The target is the iron donor protein CyaY from Rhodospirillales.

Target sequence: MDVNEFENLAQKTLEDLFEALDEAIGDVADVDFDNGILTVELDDGRQYIINKHTPNQEIWLSSPLSGAAHYAYGEAQVWTSTRGNEALKAVLAAEFKQITSRNIDLN

Starting nanobody, numbered sequentially along its chain: EVQLVESGGGVVQPGRSLRLSCAASGFTFDYYTMHWVRQAPGKGLEWIGNIWTPGYTRYNPSLKSLVTISRDDSTNTLYLQMNSLRAEDTAIYYCARNDQGSGNYFEGIDSWGKGTLVTVSS

All structures and outcomes here are model predictions, untested by experiment.

The first step mutated the binder from Y to W at position 31 in CDR1 and T to I at position 53 in CDR2. Carrying both, it was predicted to bind more weakly than the starting design, which remained the reference, meaning the best design so far. Y31 had rested against the target's A68, H70 and R83 and hydrogen-bonded to T82, while T53 only grazed target N51. The variant could not be placed reliably, but tryptophan is bulkier and lacks tyrosine's hydroxyl, so it may have fitted poorly.

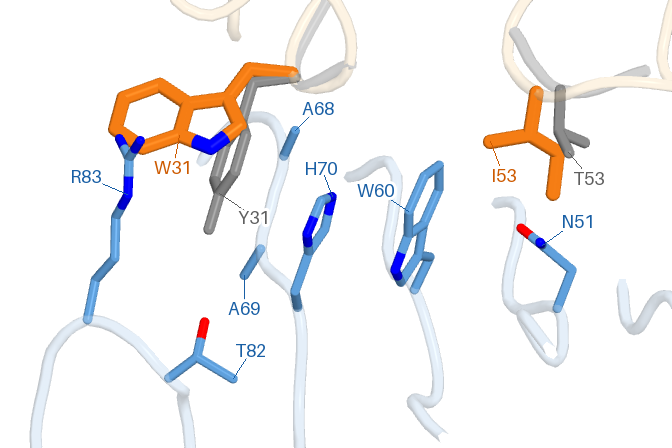
Y to W at position 31 and T to I at position 53, overlaid on the reference pose, with old side chains gray, new ones orange and target residues, including N51, H70 and T82, blue. These views use one predicted model apiece and draw its polar contacts as dashes; a bond that most other predictions lack is treated as absent in the text.

With Q to G at position 100 and N to R at position 104, both in CDR3, predicted affinity fell. Q100 had only brushed the target, whereas N104 had hydrogen-bonded to its S62. No dependable pose emerged, leaving a looser loop or an oversized arginine as possible causes.

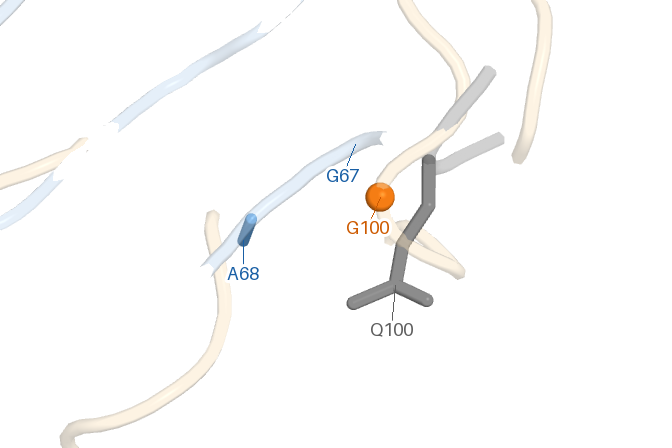
Q to G at position 100, near target G67 and A68.

When the binder took on T to D at position 28 and T to W at position 33, both in CDR1, its modelled engagement was greatly enhanced. D28 turned a hydrogen bond with target R83 into a salt bridge. T33 had made no lasting contact, but the larger W33 reached target I49 and hydrogen-bonded to S62, a dual role suited to an indole ring. The pose shifted, costing binder W52 its contact with I49 and N104 its bond to S62. Either mutation could have driven the gain, and both entered the new reference.

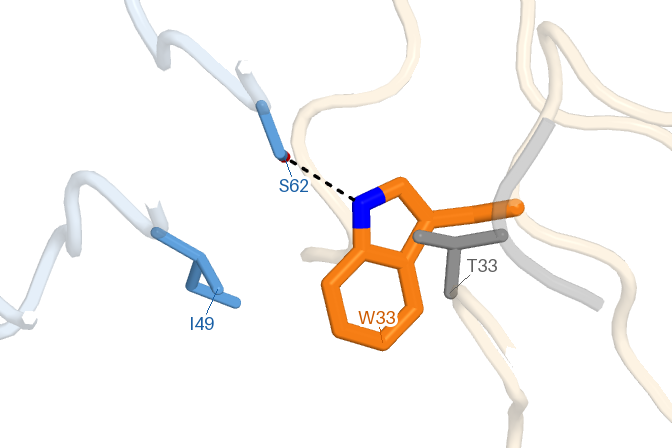
T to W at position 33, with target I49 and S62.

Carrying Y to N at position 56 in CDR2 and N to I at position 104, the next variant was predicted to be a weaker binder. Y56 had covered the target's I37 and I49 and hydrogen-bonded to Q47, and the small, polar asparagine kept only I49. Binder W52 regained I49 but lost N51 and A68. Position 104 made no stable contact in either form, which pointed toward position 56.

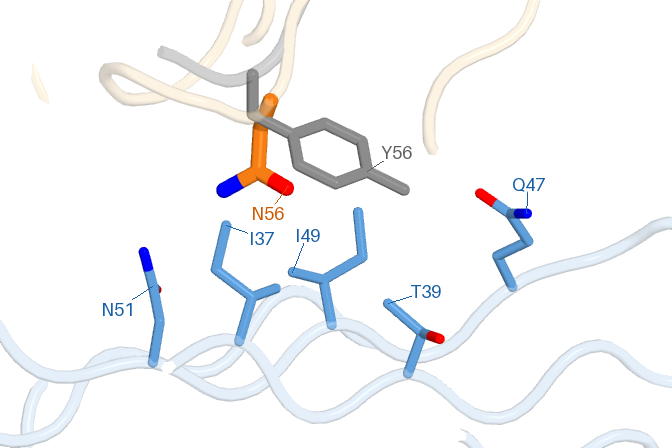
Y to N at position 56, beside target I37, Q47 and I49.

For the variant with Y to F at position 56 and Q to G at position 100, computed affinity fell sharply. Phenylalanine lacks the hydroxyl for bonding to target Q47, and glycine may have loosened CDR3 where it skimmed the target's loop around P64. Without a trustworthy pose, neither explanation could be checked.

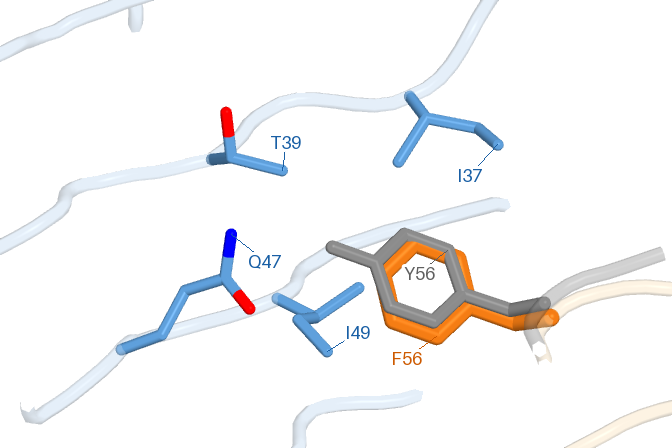
Y to F at position 56, with target I37, Q47 and I49.

Given W to F at position 52 in CDR2 and Y to F at position 56, the binder's predicted engagement was impaired. Both rings kept their packing, F52 against the target's W60, L61, S62 and A68, and F56 against I37 and I49. Their hydrogen bonds to target N51 and Q47 disappeared, although binder T53 picked up N51. The polar groups on the original rings therefore seemed to matter.

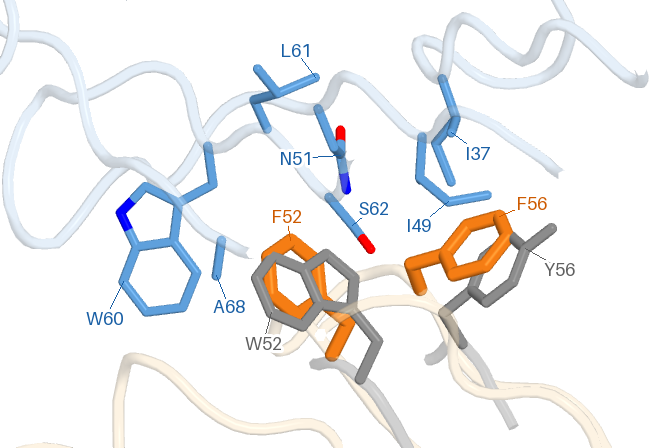
W to F at position 52 and Y to F at position 56, among target I37, I49, N51 and W60.

With Y to L at position 31 and G to E at position 101 in CDR3, the nanobody was expected to bind far more weakly. Y31 had hydrogen-bonded to target H70 and T82, and the backbone of G101 to target S62. The variant's placement was uncertain, but leucine cannot make tyrosine's bonds, and glutamate may have crowded a close backbone approach.

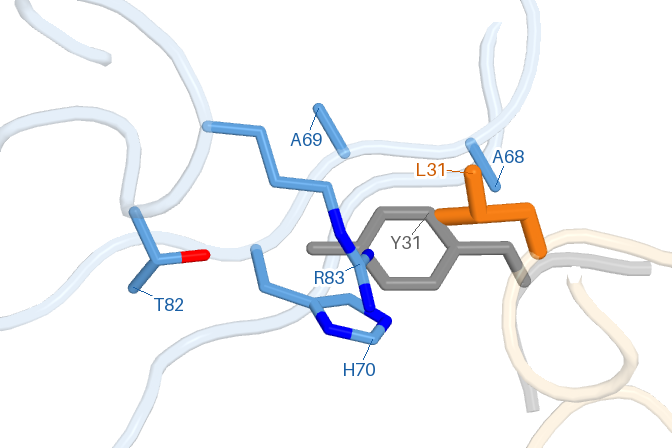
Y to L at position 31, near target H70, T82 and R83.

For W to Y at position 52 paired with Y to W at position 56, predicted affinity dropped steeply. Y52 kept the packing but bonded to the backbone of target L61 instead of N51. W56 added target T39 and lost the bond to Q47, while binder D28 gained packing against R83. Aromatic bulk alone was apparently insufficient with the polar atoms repositioned.

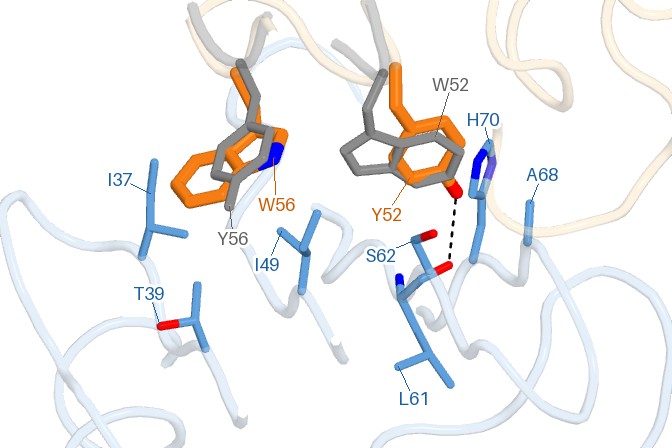
W to Y at position 52 and Y to W at position 56, with target T39, I49 and L61.

Once the binder took on D to L at position 30 in CDR1 and W to L at position 52, its modelled engagement was severely impaired. Both original residues had leaned on target W60, and W52 had also spanned L61, S62 and A68. No convincing pose was found; leucine plausibly replaced neither that broad ring nor its bond to N51.

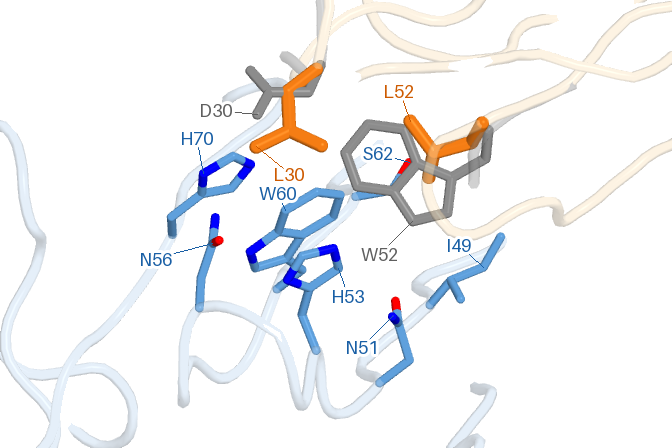
D to L at position 30 and W to L at position 52, overlaid on the reference pose near target N51 and W60.

Carrying W to S at position 52 and Y to A at position 56, the design was predicted to be a much weaker binder. It had no reliable pose, consistent with stripping away two rings that had covered the target's I37, I49 and W60.

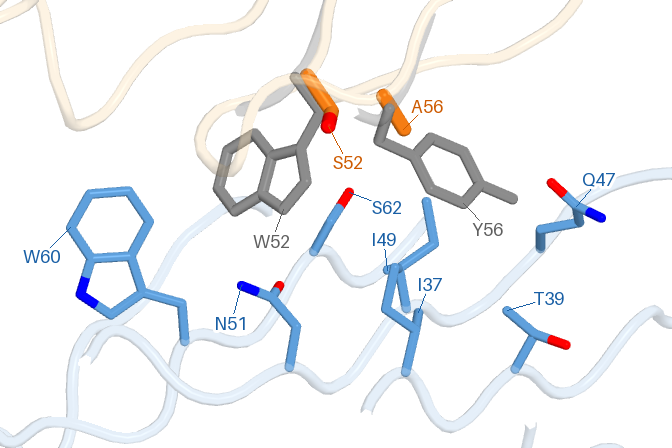
W to S at position 52 and Y to A at position 56, overlaid on the reference pose beside target I37, I49 and W60.

With W to S at position 52 and G to S at position 101, computed affinity fell far below the reference. S52 merely grazed target I49, and S101 brushed P64 without glycine's backbone bond to S62. The binder shifted, bringing its P54 against the target's I49, N51 and W60, but this apparently made up for little.

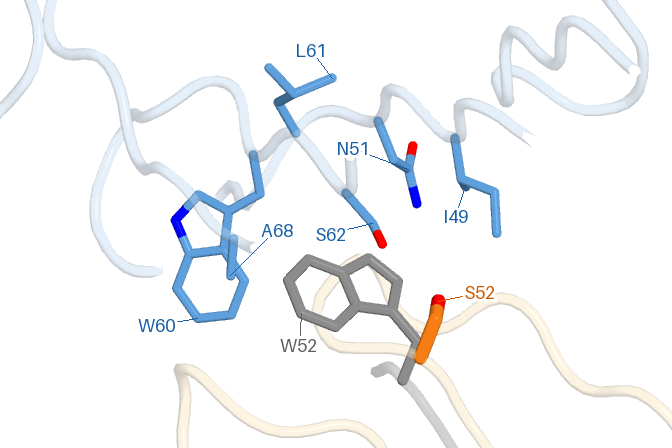
W to S at position 52, among target I49, N51, W60 and S62.

When the binder received D to G at position 30 and R to N at position 58 in CDR2, predicted engagement suffered badly. Position 30 traded packing on target W60 for a backbone hydrogen bond to H70, and the shorter N58 lost arginine's bond to target Q47. New contacts from binder W52 to I49 and T53 to N51 did not compensate.

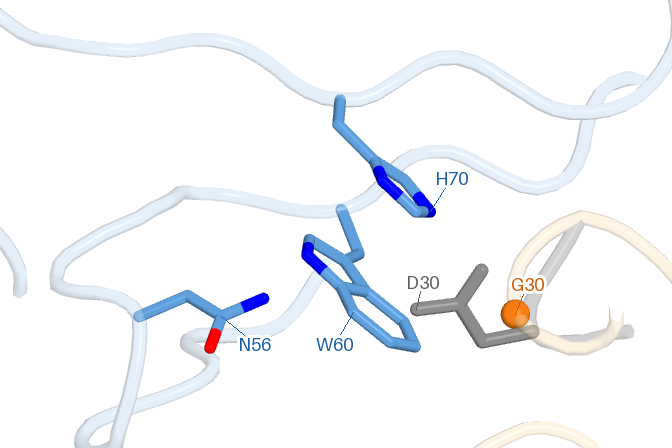
D to G at position 30, near target W60 and H70.

Carrying D to G at position 30 with Y to V at position 56, the nanobody was predicted to bind more strongly and became the reference. G30 again bonded to target H70, while valine gave up Q47 but kept hydrophobic contact with I37 and I49. Binder W52, T53 and framework D73 gained packing on target I49, N51 and W60, respectively. Since G30 appeared in both steps, the previous loss probably owed more to removing R58.

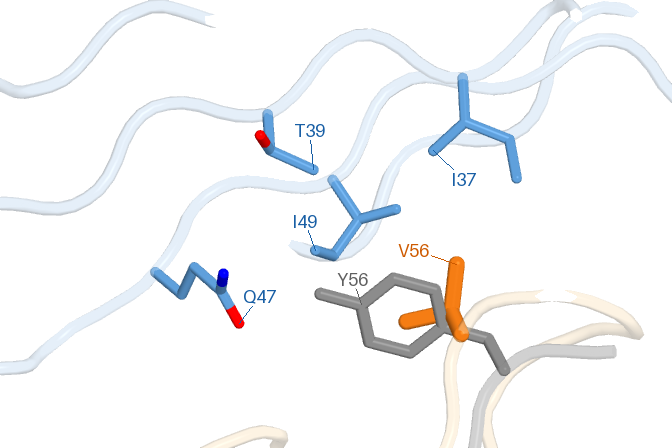
Y to V at position 56, beside target I37, Q47 and I49.

For the variant with T to Y at position 53 and R to K at position 58, modelled affinity declined. Y53 left target N51 for H53 and W60, while binder D73 lost W60 and P54 gained I37. Lysine kept the positive charge but not the bond to target Q47, suggesting that arginine's reach and geometry counted.

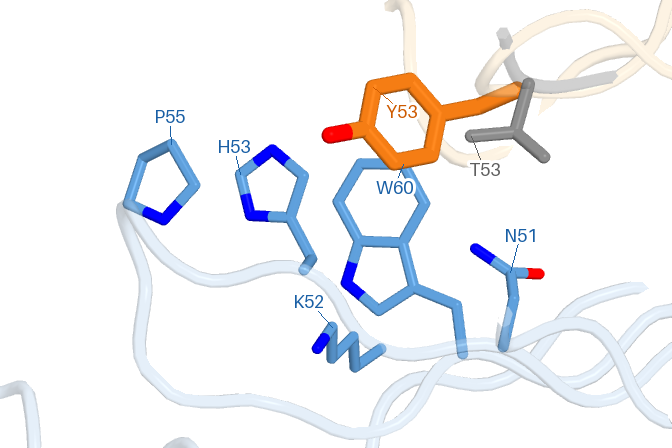
T to Y at position 53, with target N51, H53 and W60.

With G to Y at position 55 and V to T at position 56, both in CDR2, engagement was predicted to be greatly impaired. G55 had sat just within reach of target I37, and V56 against I37 and I49. The pose was unresolved, though crowding from tyrosine or a hydroxyl held against those isoleucines could have been responsible.

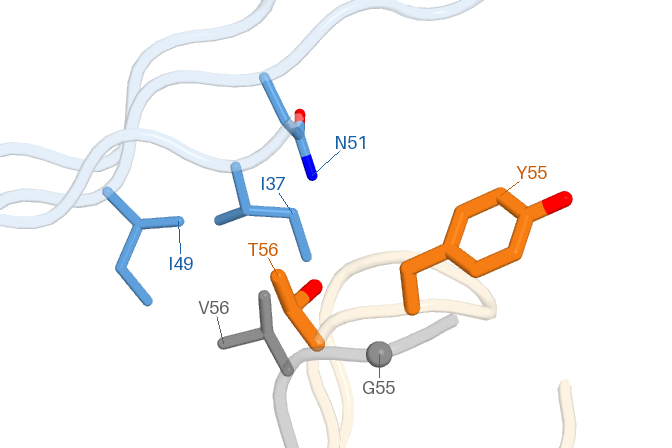
G to Y at position 55 and V to T at position 56, near target I37 and I49.

Bearing V to Y at position 56 and S to N at position 102 in CDR3, the design was a stronger binder in the predictions and became the reference. The restored tyrosine covered the target's I37, T39 and I49 and recovered its bond to Q47. Where serine had made no persistent contact, N102 hydrogen-bonded to target S62 and the Q47 backbone and rested against P64, plausibly helped by its longer amide. Binder T53 also gained a bond to N51. The two mutations' contributions could not be separated.

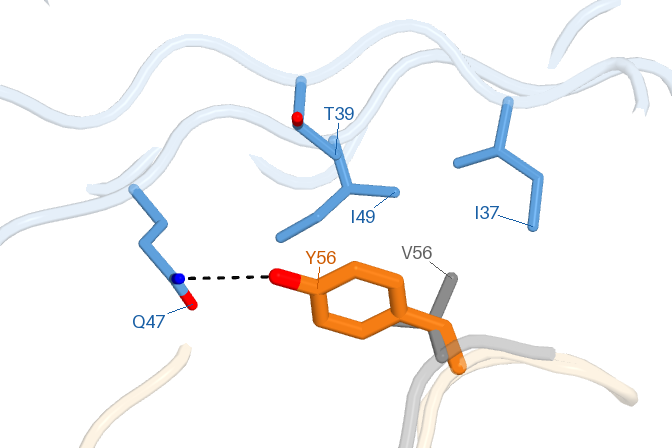
V to Y at position 56, with target I37, T39, Q47 and I49.

For Y to S at position 31 combined with R to T at position 58, predicted affinity plunged. Y31 had hydrogen-bonded to the target's H70, T82 and R83 while lying against A68 and A69, and R58 had bonded to Q47. No pose was reliable, but both replacements were probably too short for those roles.

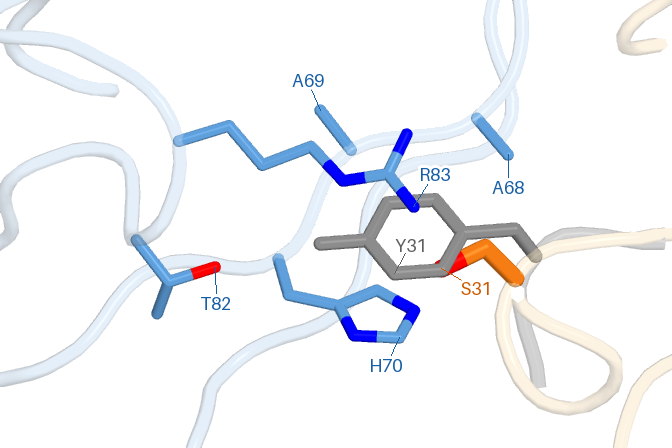
Y to S at position 31, beside target H70, T82 and R83.

When the binder took on W to Y at position 52 and Y to L at position 56, its computed engagement was heavily impaired. The mutations removed the groups that had bonded to target N51 and Q47 and may have disturbed packing around I49, although the variant could not be positioned with confidence.

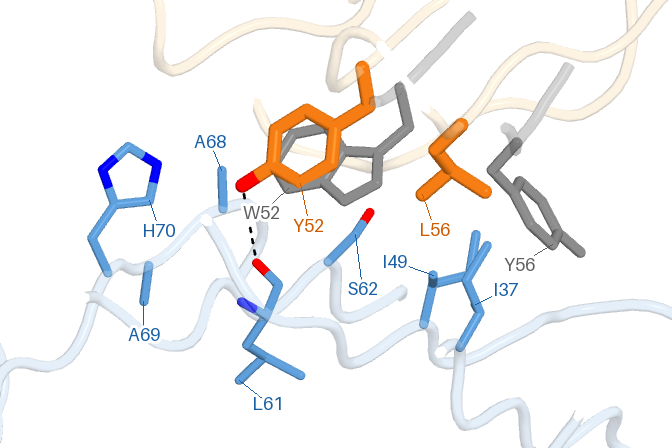
W to Y at position 52 and Y to L at position 56, among target I37, I49 and S62.

The best design overall, predicted to bind far better than the start, carried T to D at position 28, D to G at position 30, T to W at position 33 and S to N at position 102.

Its sequence: EVQLVESGGGVVQPGRSLRLSCAASGFDFGYYWMHWVRQAPGKGLEWIGNIWTPGYTRYNPSLKSLVTISRDDSTNTLYLQMNSLRAEDTAIYYCARNDQGNGNYFEGIDSWGKGTLVTVSS

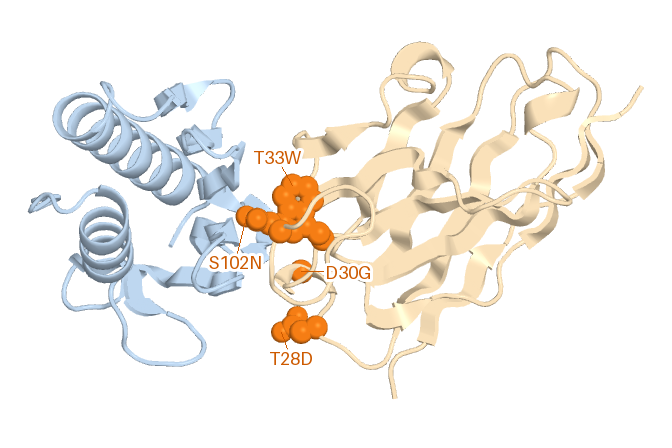
The final complex, with the target pale blue, the binder pale orange and side chains that differ from the start as orange spheres.

Against CyaY, the predictions favored aromatic residues that both pack and hydrogen-bond: binder Y31 at the target's H70, T82 and R83, W33 at I49 and S62, and W52 at W60 and N51. Position 56 suited a side chain covering target I37 and I49, with tyrosine also reaching Q47, though valine served alongside G30.

Around that core, they favored an acidic residue at binder position 28 facing target R83, arginine at 58 for Q47, asparagine at 102 bridging Q47 and S62, and small residues at 30, 53, 55 and 101. Because mutations came in pairs, these individual preferences remain inferences. The changes to avoid were replacing the binder's Y31 or W52, even with other aromatics, shortening R58, and adding bulk where its loops ran close to the target.